# Mutating a minibinder against a Halomicroarcula marina OB-fold protein

The surface this binder covers is a stretch of β-strands bordered by short helices and loops, where threonines and hydrophobic side chains lie between acidic patches. It belongs to the Zn-ribbon domain-containing OB-fold protein of Halomicroarcula marina, and the binder is an 81-residue miniprotein.

Target sequence: MSPDQDQRRGHDAFLDAVDADDAFYVECSNGHGSLPPRRACPHCGDQQLAERSLPETGRVQAHTVVHVPTEEFAGRAPYVTAIADFGPVTLTGLVVDSRAEDVENGMTVAVDTDETPEGDTSALVFVPR

Starting binder sequence: RRRERWRRAFEEPLKAAKSPEWRVRRLRDADGNTLYVMYNFLIRLYMVFVVDPDTGEVLAMGAAPRRRFGELLAFALREAR

The two are predicted to dock like this:
Amino acid sequence: MSPDQDQRRGHDAFLDAVDADDAFYVECSNGHGSLPPRRACPHCGDQQLAERSLPETGRVQAHTVVHVPTEEFAGRAPYVTAIADFGPVTLTGLVVDSRAEDVENGMTVAVDTDETPEGDTSALVFVPR
Amino acid sequence: RRRERWRRAFEEPLKAAKSPEWRVRRLRDADGNTLYVMYNFLIRLYMVFVVDPDTGEVLAMGAAPRRRFGELLAFALREAR
């Protein structure tokens, strides 16, 4: 596979695809799923990689409520970071559209993007389903 | 207890940091504590933990976007003292 092929690479390529409603993961010829898209499978080194559609939903495996420690952020809702299992891959995202107390392991989520506070990039979010 | 909650928070993100969207740096601060600086490429947040290397106790923790990293680091180092 030539490095000049149109294979998408890096975390930004994945986030752009989520934003375009075209979320994907990469599968090697040995069946291992991975992200971000790289030149070789991180599990076995196989360089025969193909894009696959990411499953529409995943399940929260673990979550952490994180408070920002400065006074400037007092009274803000905390971040809820979660690891979600989408089958072939697991992902980290921020849980949105839910109160922090309502986030539970086992909960079903879909991927989306939301603008960072800086306004110049997207962050991966998990929307409860 | 607050210390127990901080240990749970630290352990969960550290387990997740084996995933490729995390970048983890481990440093030693001037007081001899272990400083974990973690960045997640998907959610675009830094997380910082200051840990007593002898006991494993989390002395300070926090999270902030990239542009506020300096404030986050200064806060965590100050709180750990």

All structures and binding effects here are computed predictions, not experimental results. Mutations are always in the binder, and target residues are marked as such. Each mutant is built on the best design so far and compared with it, and its mutations are kept only where stated.

## L42I+I43V+R68F

What happens to affinity for the target when L42I+I43V+R68F is introduced?

Predicted affinity falls sharply. In the starting binder, loop residue L42 nestles against target H11, F14, L15 and L124, while I43 lies on target T81, T92, G93 and L94. In another loop, R68 forms a salt bridge with target E72. The mutant cannot be placed reliably, so a poorer hydrophobic fit and the lost charge are both possible causes.

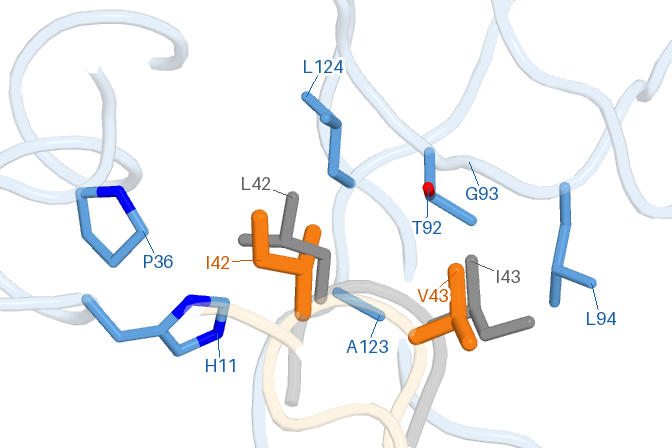
L42I+I43V near target H11, T92, L94 and L124, with old side chains in gray, new ones in orange and target residues in blue. Here and below, any dashes link polar atoms that lie close in one sampled model; the discussion ignores those that don't recur across predictions.

## E12D+M61F+F75A

Is E12D+M61F+F75A a gain-of-affinity change?

No, computed affinity is essentially unchanged. Shortening E12 in the first helix ends its faint contact with target A62 and T64. F61 in the fourth strand still meets target V66, and A75 in the second helix still reaches target P69. Elsewhere, M47 gains target T81 while W22 loses target T92, so gains and losses may cancel.

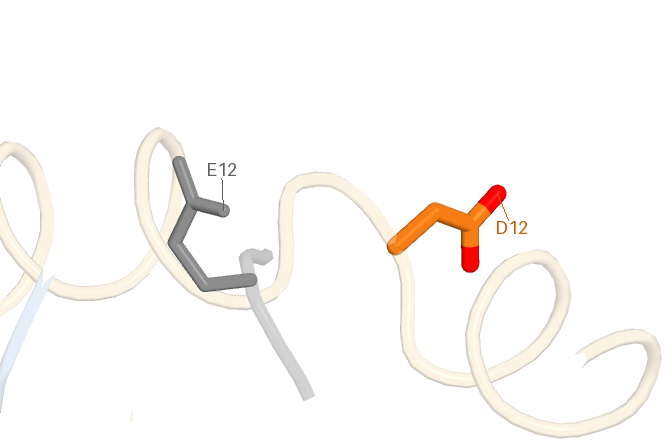
E12D, with the old binder laid onto the new pose and no target residue close enough to draw.

## R5F

Which better describes R5F: a stronger binder than the best design so far, or a weaker one?

Neither; it is predicted to bind about equally. In the first helix, R5 only grazes target H67, and F5 only grazes target V65. The position seems too peripheral for an aromatic ring to add much.

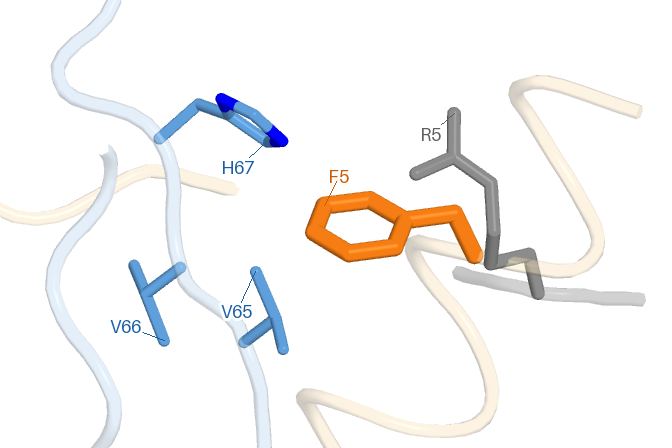
R5F beside target V65, V66 and H67.

## W22E+I43Y

How does W22E+I43Y rate as a modification to binding?

Very harmful, by prediction. W22, in the first strand, normally rests on target T92 and hydrogen-bonds to it, with I43 lying against the same target strand. No dependable bound structure emerges for the mutant. Glutamate may cover the threonine poorly, tyrosine may be too bulky for the isoleucine's site, or both.

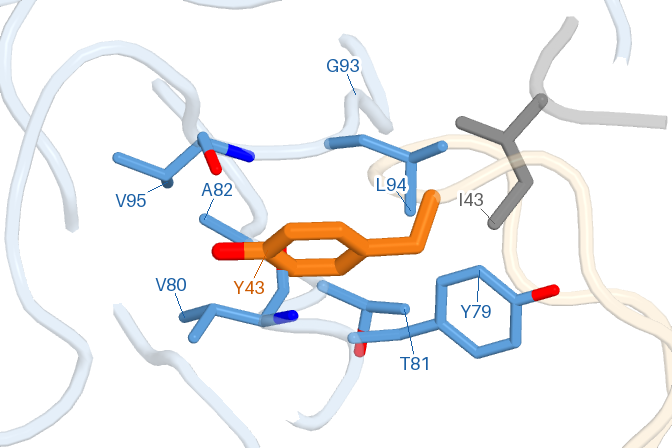
I43Y laid onto the earlier design's pose, among target Y79, T81, G93 and L94.

## R68Y+L72Y

What does R68Y+L72Y do to affinity?

Modelled affinity falls. Beforehand, R68 pairs with target E72 and leans on target F73, and L72 in the second helix covers target P69. Tyrosine cannot make that salt bridge, but the mutant's placement is too uncertain to show which mutation matters.

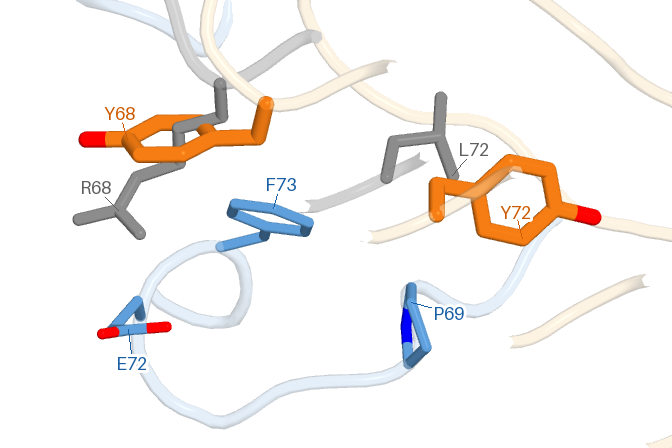
R68Y+L72Y with target P69, E72 and F73.

## E21V

Is E21V a gain-of-affinity substitution?

No, it reduces predicted affinity. Loop residue E21 hydrogen-bonds to both the side chain and the backbone of target T92. The mutant has no trustworthy pose, but valine's side chain cannot form such bonds, which suggests that this site needs a polar group.

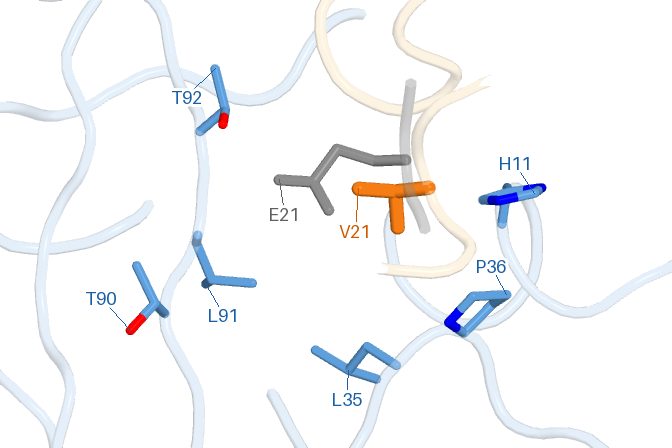
E21V near target P36, T90, L91 and T92.

## L42F+G62D+L72Q

Is L42F+G62D+L72Q a stronger binder than the best design so far, or a weaker one?

A much weaker one, as computed. The mutations enlarge L42 beside target F14 and L15, put a charge where strand residue G62 skims target H67 and P69, and make L72 polar where it covers target P69. Any of these could hurt, and the mutant's contacts are too uncertain to separate them.

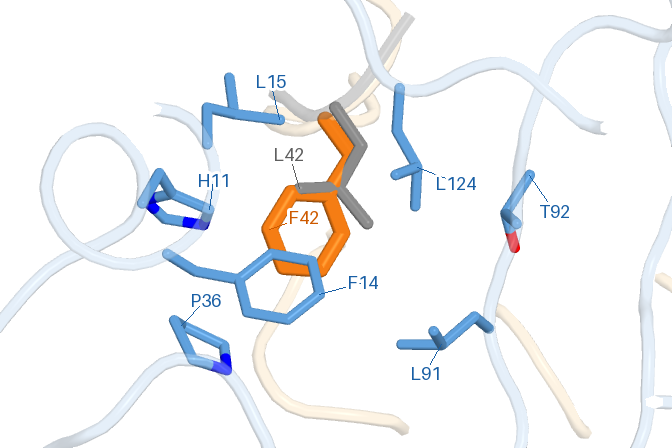
L42F among target H11, F14, L15 and L124.

## P13H+E21Q

How should P13H+E21Q be rated for binding?

Highly beneficial, according to the prediction, and both mutations are carried forward. Where E21 bonds only to target T92, Q21 hydrogen-bonds to the backbone of target T90 and T92 and rests on target L91. An amide can donate as well as accept hydrogen bonds, which plausibly suits exposed backbone.

In the first helix, H13 trades proline's packing on target T64 for light contact with target T64, T81 and I83. Elsewhere, P20 gains target R38 and P42, and E71 no longer sits near the like charge of target E72. Neither mutation can take sole credit.

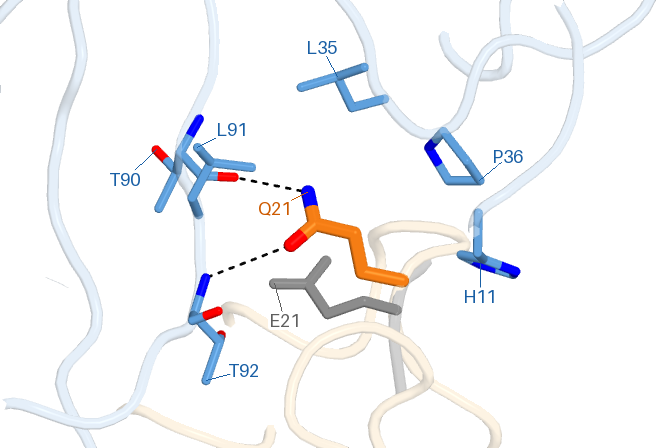
E21Q beside target T90, L91 and T92.

## W22E+F41L

What happens to affinity when W22E+F41L is introduced?

Predicted affinity drops steeply. Loop residue L41 keeps phenylalanine's contact with target H11, but E22 hardly reaches target T92, losing tryptophan's packing and hydrogen bond. Both mutants containing W22E fare very badly, which casts suspicion on it without isolating it.

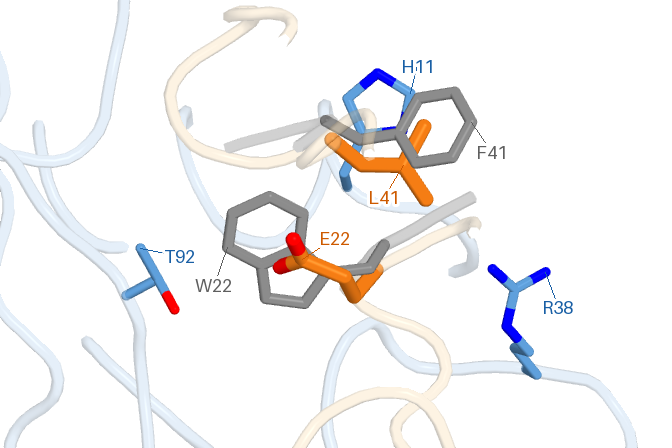
W22E+F41L with target H11, R38 and T92.

## Q21E+F75W

Does Q21E+F75W bring a gain of affinity?

No, it greatly reduces computed affinity. W75 keeps target P69, adds a hydrogen bond to its backbone and reaches target T70. However, E21 swaps glutamine's backbone bonds for a bond to the side chain of target T92, and W22 loses that residue. This fits a preference for the amide, although W75 may also carry a cost.

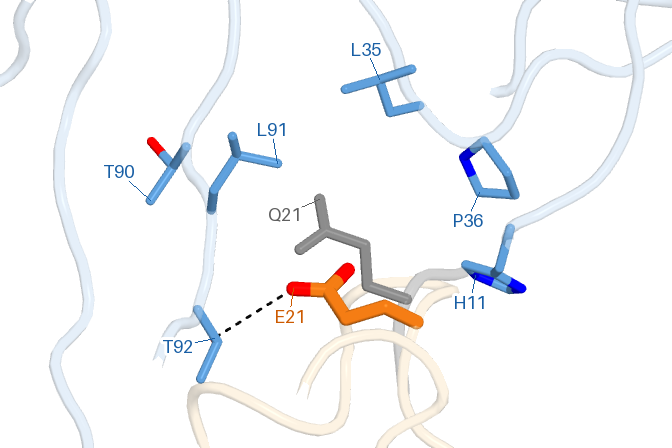
Q21E beside target T90, L91 and T92.

## F41M+P65V

Which better describes F41M+P65V: a stronger binder or a weaker one?

A weaker one, by prediction. M41 retains target H11, and loop residue V65 adds target T116 to proline's contact with target E118. Meanwhile R44 loses target T116 and N40 loses target T92. Giving up an aromatic ring or proline's rigidity may matter, but the contacts do not settle it.

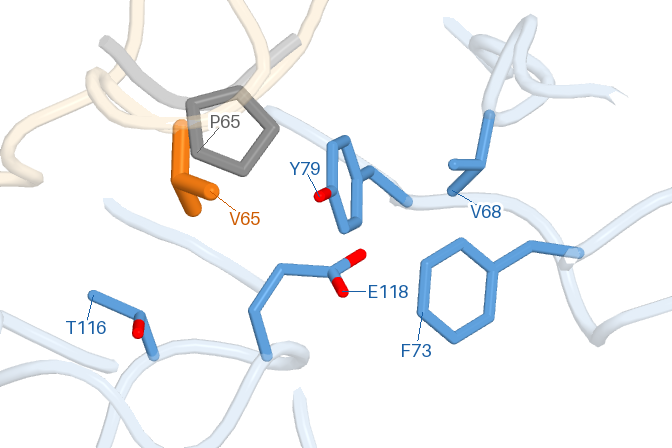
P65V near target F73, T116 and E118.

## I43L+R44F

How does I43L+R44F rate as a change to binding?

Harmful, as modelled. R44, in the third strand, forms a salt bridge with target D12 and a hydrogen bond to the backbone of target S122. F44 loses both, though it lies against target H11, L15 and T121 through A123. L43 also loses target L94. The added packing apparently does not repay these losses.

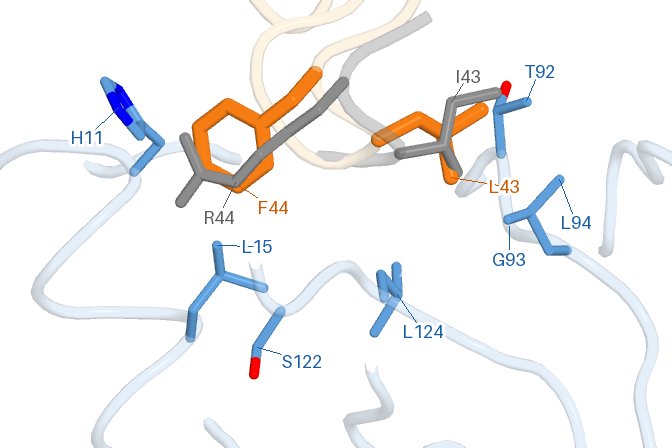
I43L+R44F with target H11, L15, T92, L94 and S122.

## H13L+M47Q

What becomes of affinity with H13L+M47Q?

It is expected to fall. L13 brushes only target I83, where histidine also skims target T64 and T81. In the third strand, M47 has no stable partner and Q47 just reaches target V66 and T81. These faint contacts explain little, so the cost may be indirect, as L42 loses target L15.

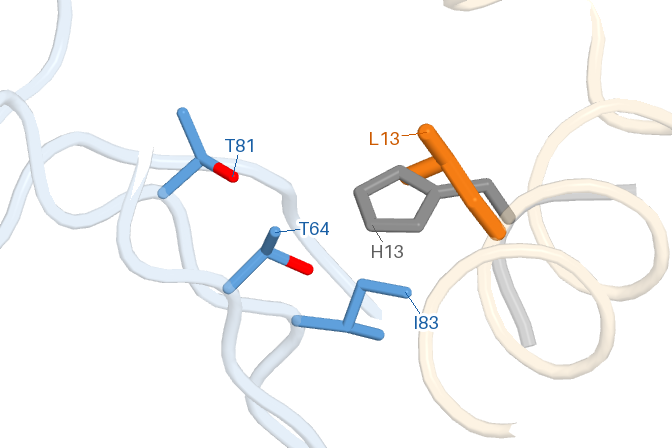
H13L near target T64, T81 and I83.

## N40H+A63F

Is N40H+A63F a gain-of-affinity pair?

No, predicted affinity is much lower. Both strand positions keep their partners, H40 on target T92 and F63 on target V66. Yet W22 loses its hydrogen bond to target T92 and M61 leaves target T64, suggesting that added bulk disturbs neighboring contacts.

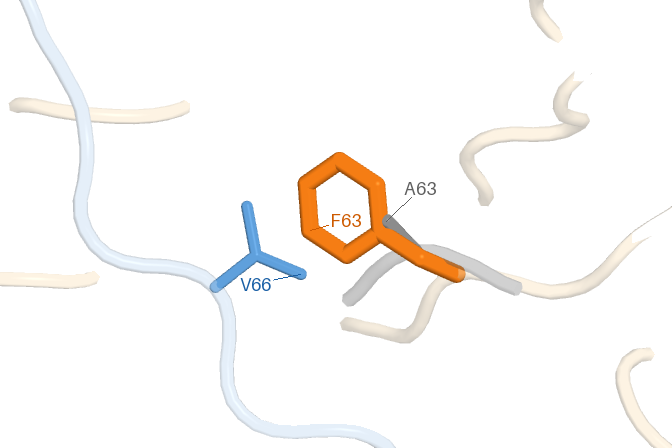
A63F beside target V66.

## P20A+N40M+R68I

Does P20A+N40M+R68I make a stronger binder or a weaker one?

A weaker one, as computed. Loop residue P20 touches target P36, R38 and P42; A20 keeps only the first, adding a backbone hydrogen bond to target H11. M40 stays on target T92. I68 exchanges arginine's salt bridge, now with target E118, for contact with target P69 and F73. The lost proline packing or charge could be responsible.

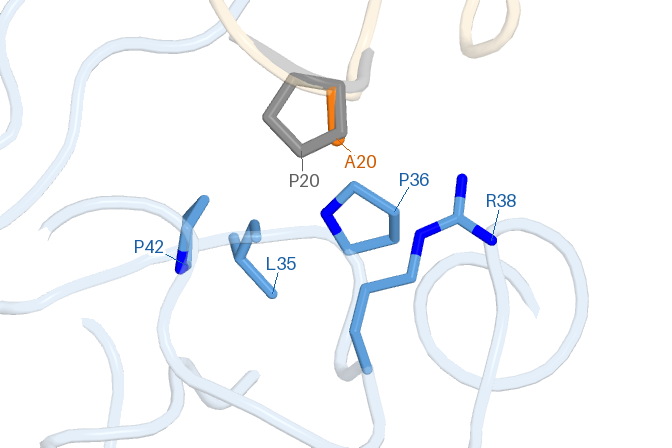
P20A with target L35, P36, R38 and P42.

## F41I+E71K

How should F41I+E71K be rated?

Harmful to predicted binding. In the second helix, E71 rests on target T70, whereas K71 forms a salt bridge with target E72. But I41 shifts from target H11 to target P36, and binder L72 loses target P69. The altered packing may outweigh the new charge pair.

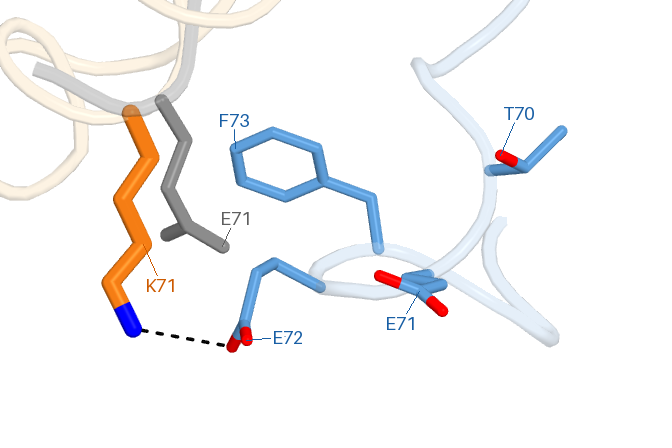
E71K near target T70, E71, E72 and F73.

## F41Y+M61F+A63G

What happens to affinity when F41Y+M61F+A63G is introduced?

Modelled affinity rises, and all three mutations are kept. Y41 preserves an aromatic ring on target H11, and F61 spans target T64 and V66, where methionine meets only the threonine. G63 gives up alanine's packing on target V66 and lies lightly along target V66 through P69. Removing the methyl may let the strand settle closer, though the individual contributions are unresolved.

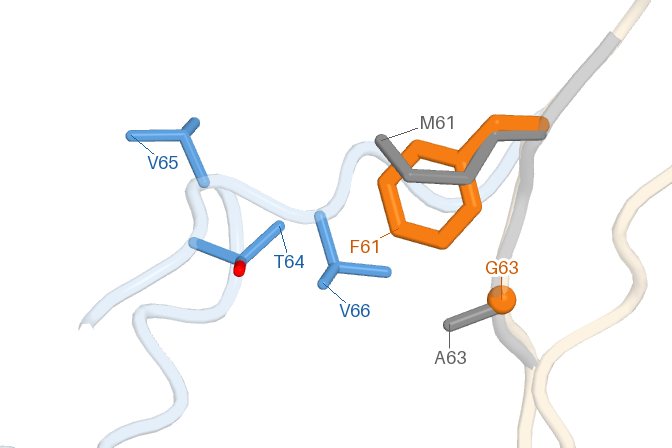
M61F+A63G beside target T64, V65 and V66.

## E12D

Is E12D alone a gain-of-affinity substitution?

Yes, predicted affinity improves, and the mutation is kept. Binder D12 touches target A62 just as glutamate does, so the local contact does not explain the gain. Elsewhere, G63 gains a backbone-to-backbone hydrogen bond with target H67. The shorter side chain may permit a small shift that depends on context, since the earlier mutant containing E12D shows no gain.

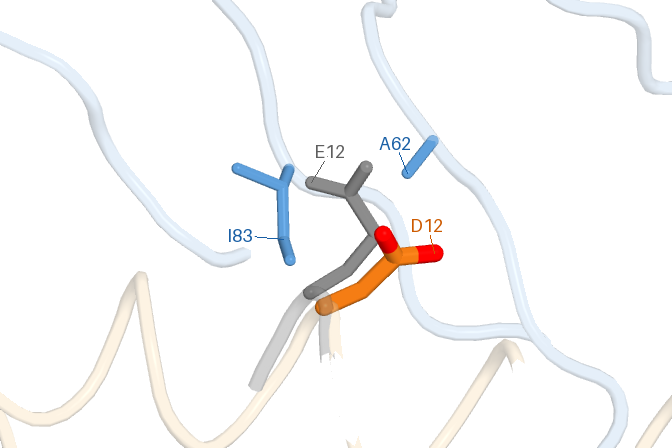
E12D near target A62 and I83.

## L42Y+E71D

Which better describes L42Y+E71D: a stronger binder than the best design so far, or a weaker one?

Neither; computed binding is about the same, and the mutations are not kept. Y42 retains leucine's contacts and adds target L91, while D71 stays on target T70. Q21, however, loses target L91 and its bond to the backbone of target T92, so one contact may simply replace another.

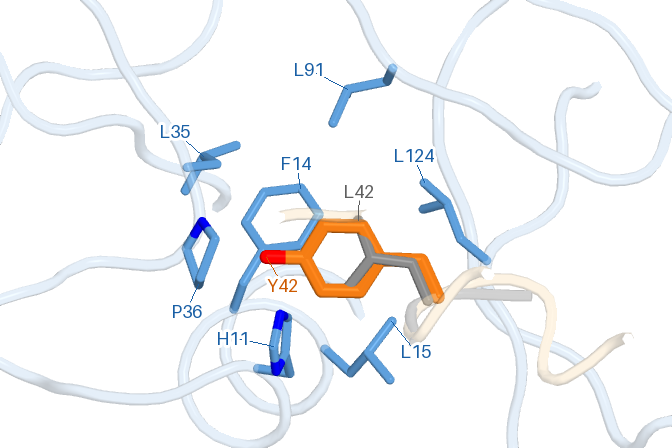
L42Y among target H11, F14, L15, L91 and L124.

## P13H+E21Q+F41Y+M61F+A63G+E12D

The best design overall carries these six mutations and is predicted to bind far better than the starting binder, with a confidently modelled interface.

Final binder sequence: RRRERWRRAFEDHLKAAKSPQWRVRRLRDADGNTLYVMYNYLIRLYMVFVVDPDTGEVLAFGGAPRRRFGELLAFALREAR

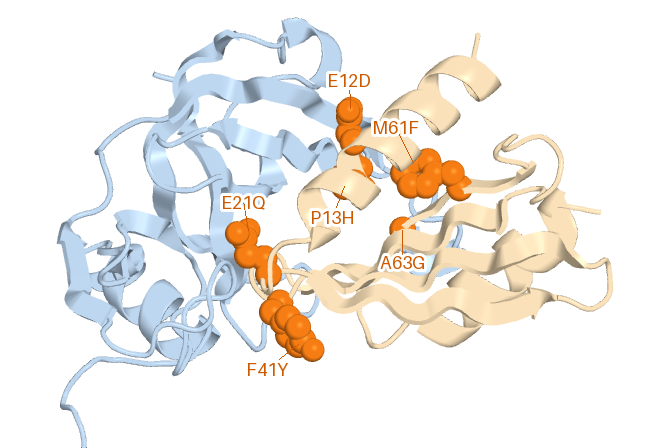
The whole final complex, with the target in pale blue, the binder in pale orange and side chains that differ from the start as orange spheres.

Along target T90 to L94, the predictions favor an amide at binder position 21 for backbone hydrogen bonds, tryptophan at 22 and isoleucine at 43, with proline at 20 on the nearby target loop. Around target H11 to L15, they favor an aromatic ring at 41, leucine at 42 (tyrosine appears tolerated) and arginine at 44 to pair with target D12.

Along target T64 to E72, they favor phenylalanine at binder position 61, glycine at 63 for a close backbone approach, arginine at 68 facing acidic residues, and leucine at 72 on target P69. In this setting, aspartate is preferred to glutamate at 12.

The predictions argue against valine or glutamate at 21, glutamate at 22, non-aromatic residues at 41, a bulky ring at 63, and removing the charge at 44 or 68. Most of these lessons come from combined mutations and remain inferences. Across them, the predictions favor preserving the existing packing and backbone hydrogen bonds over adding a contact at their expense.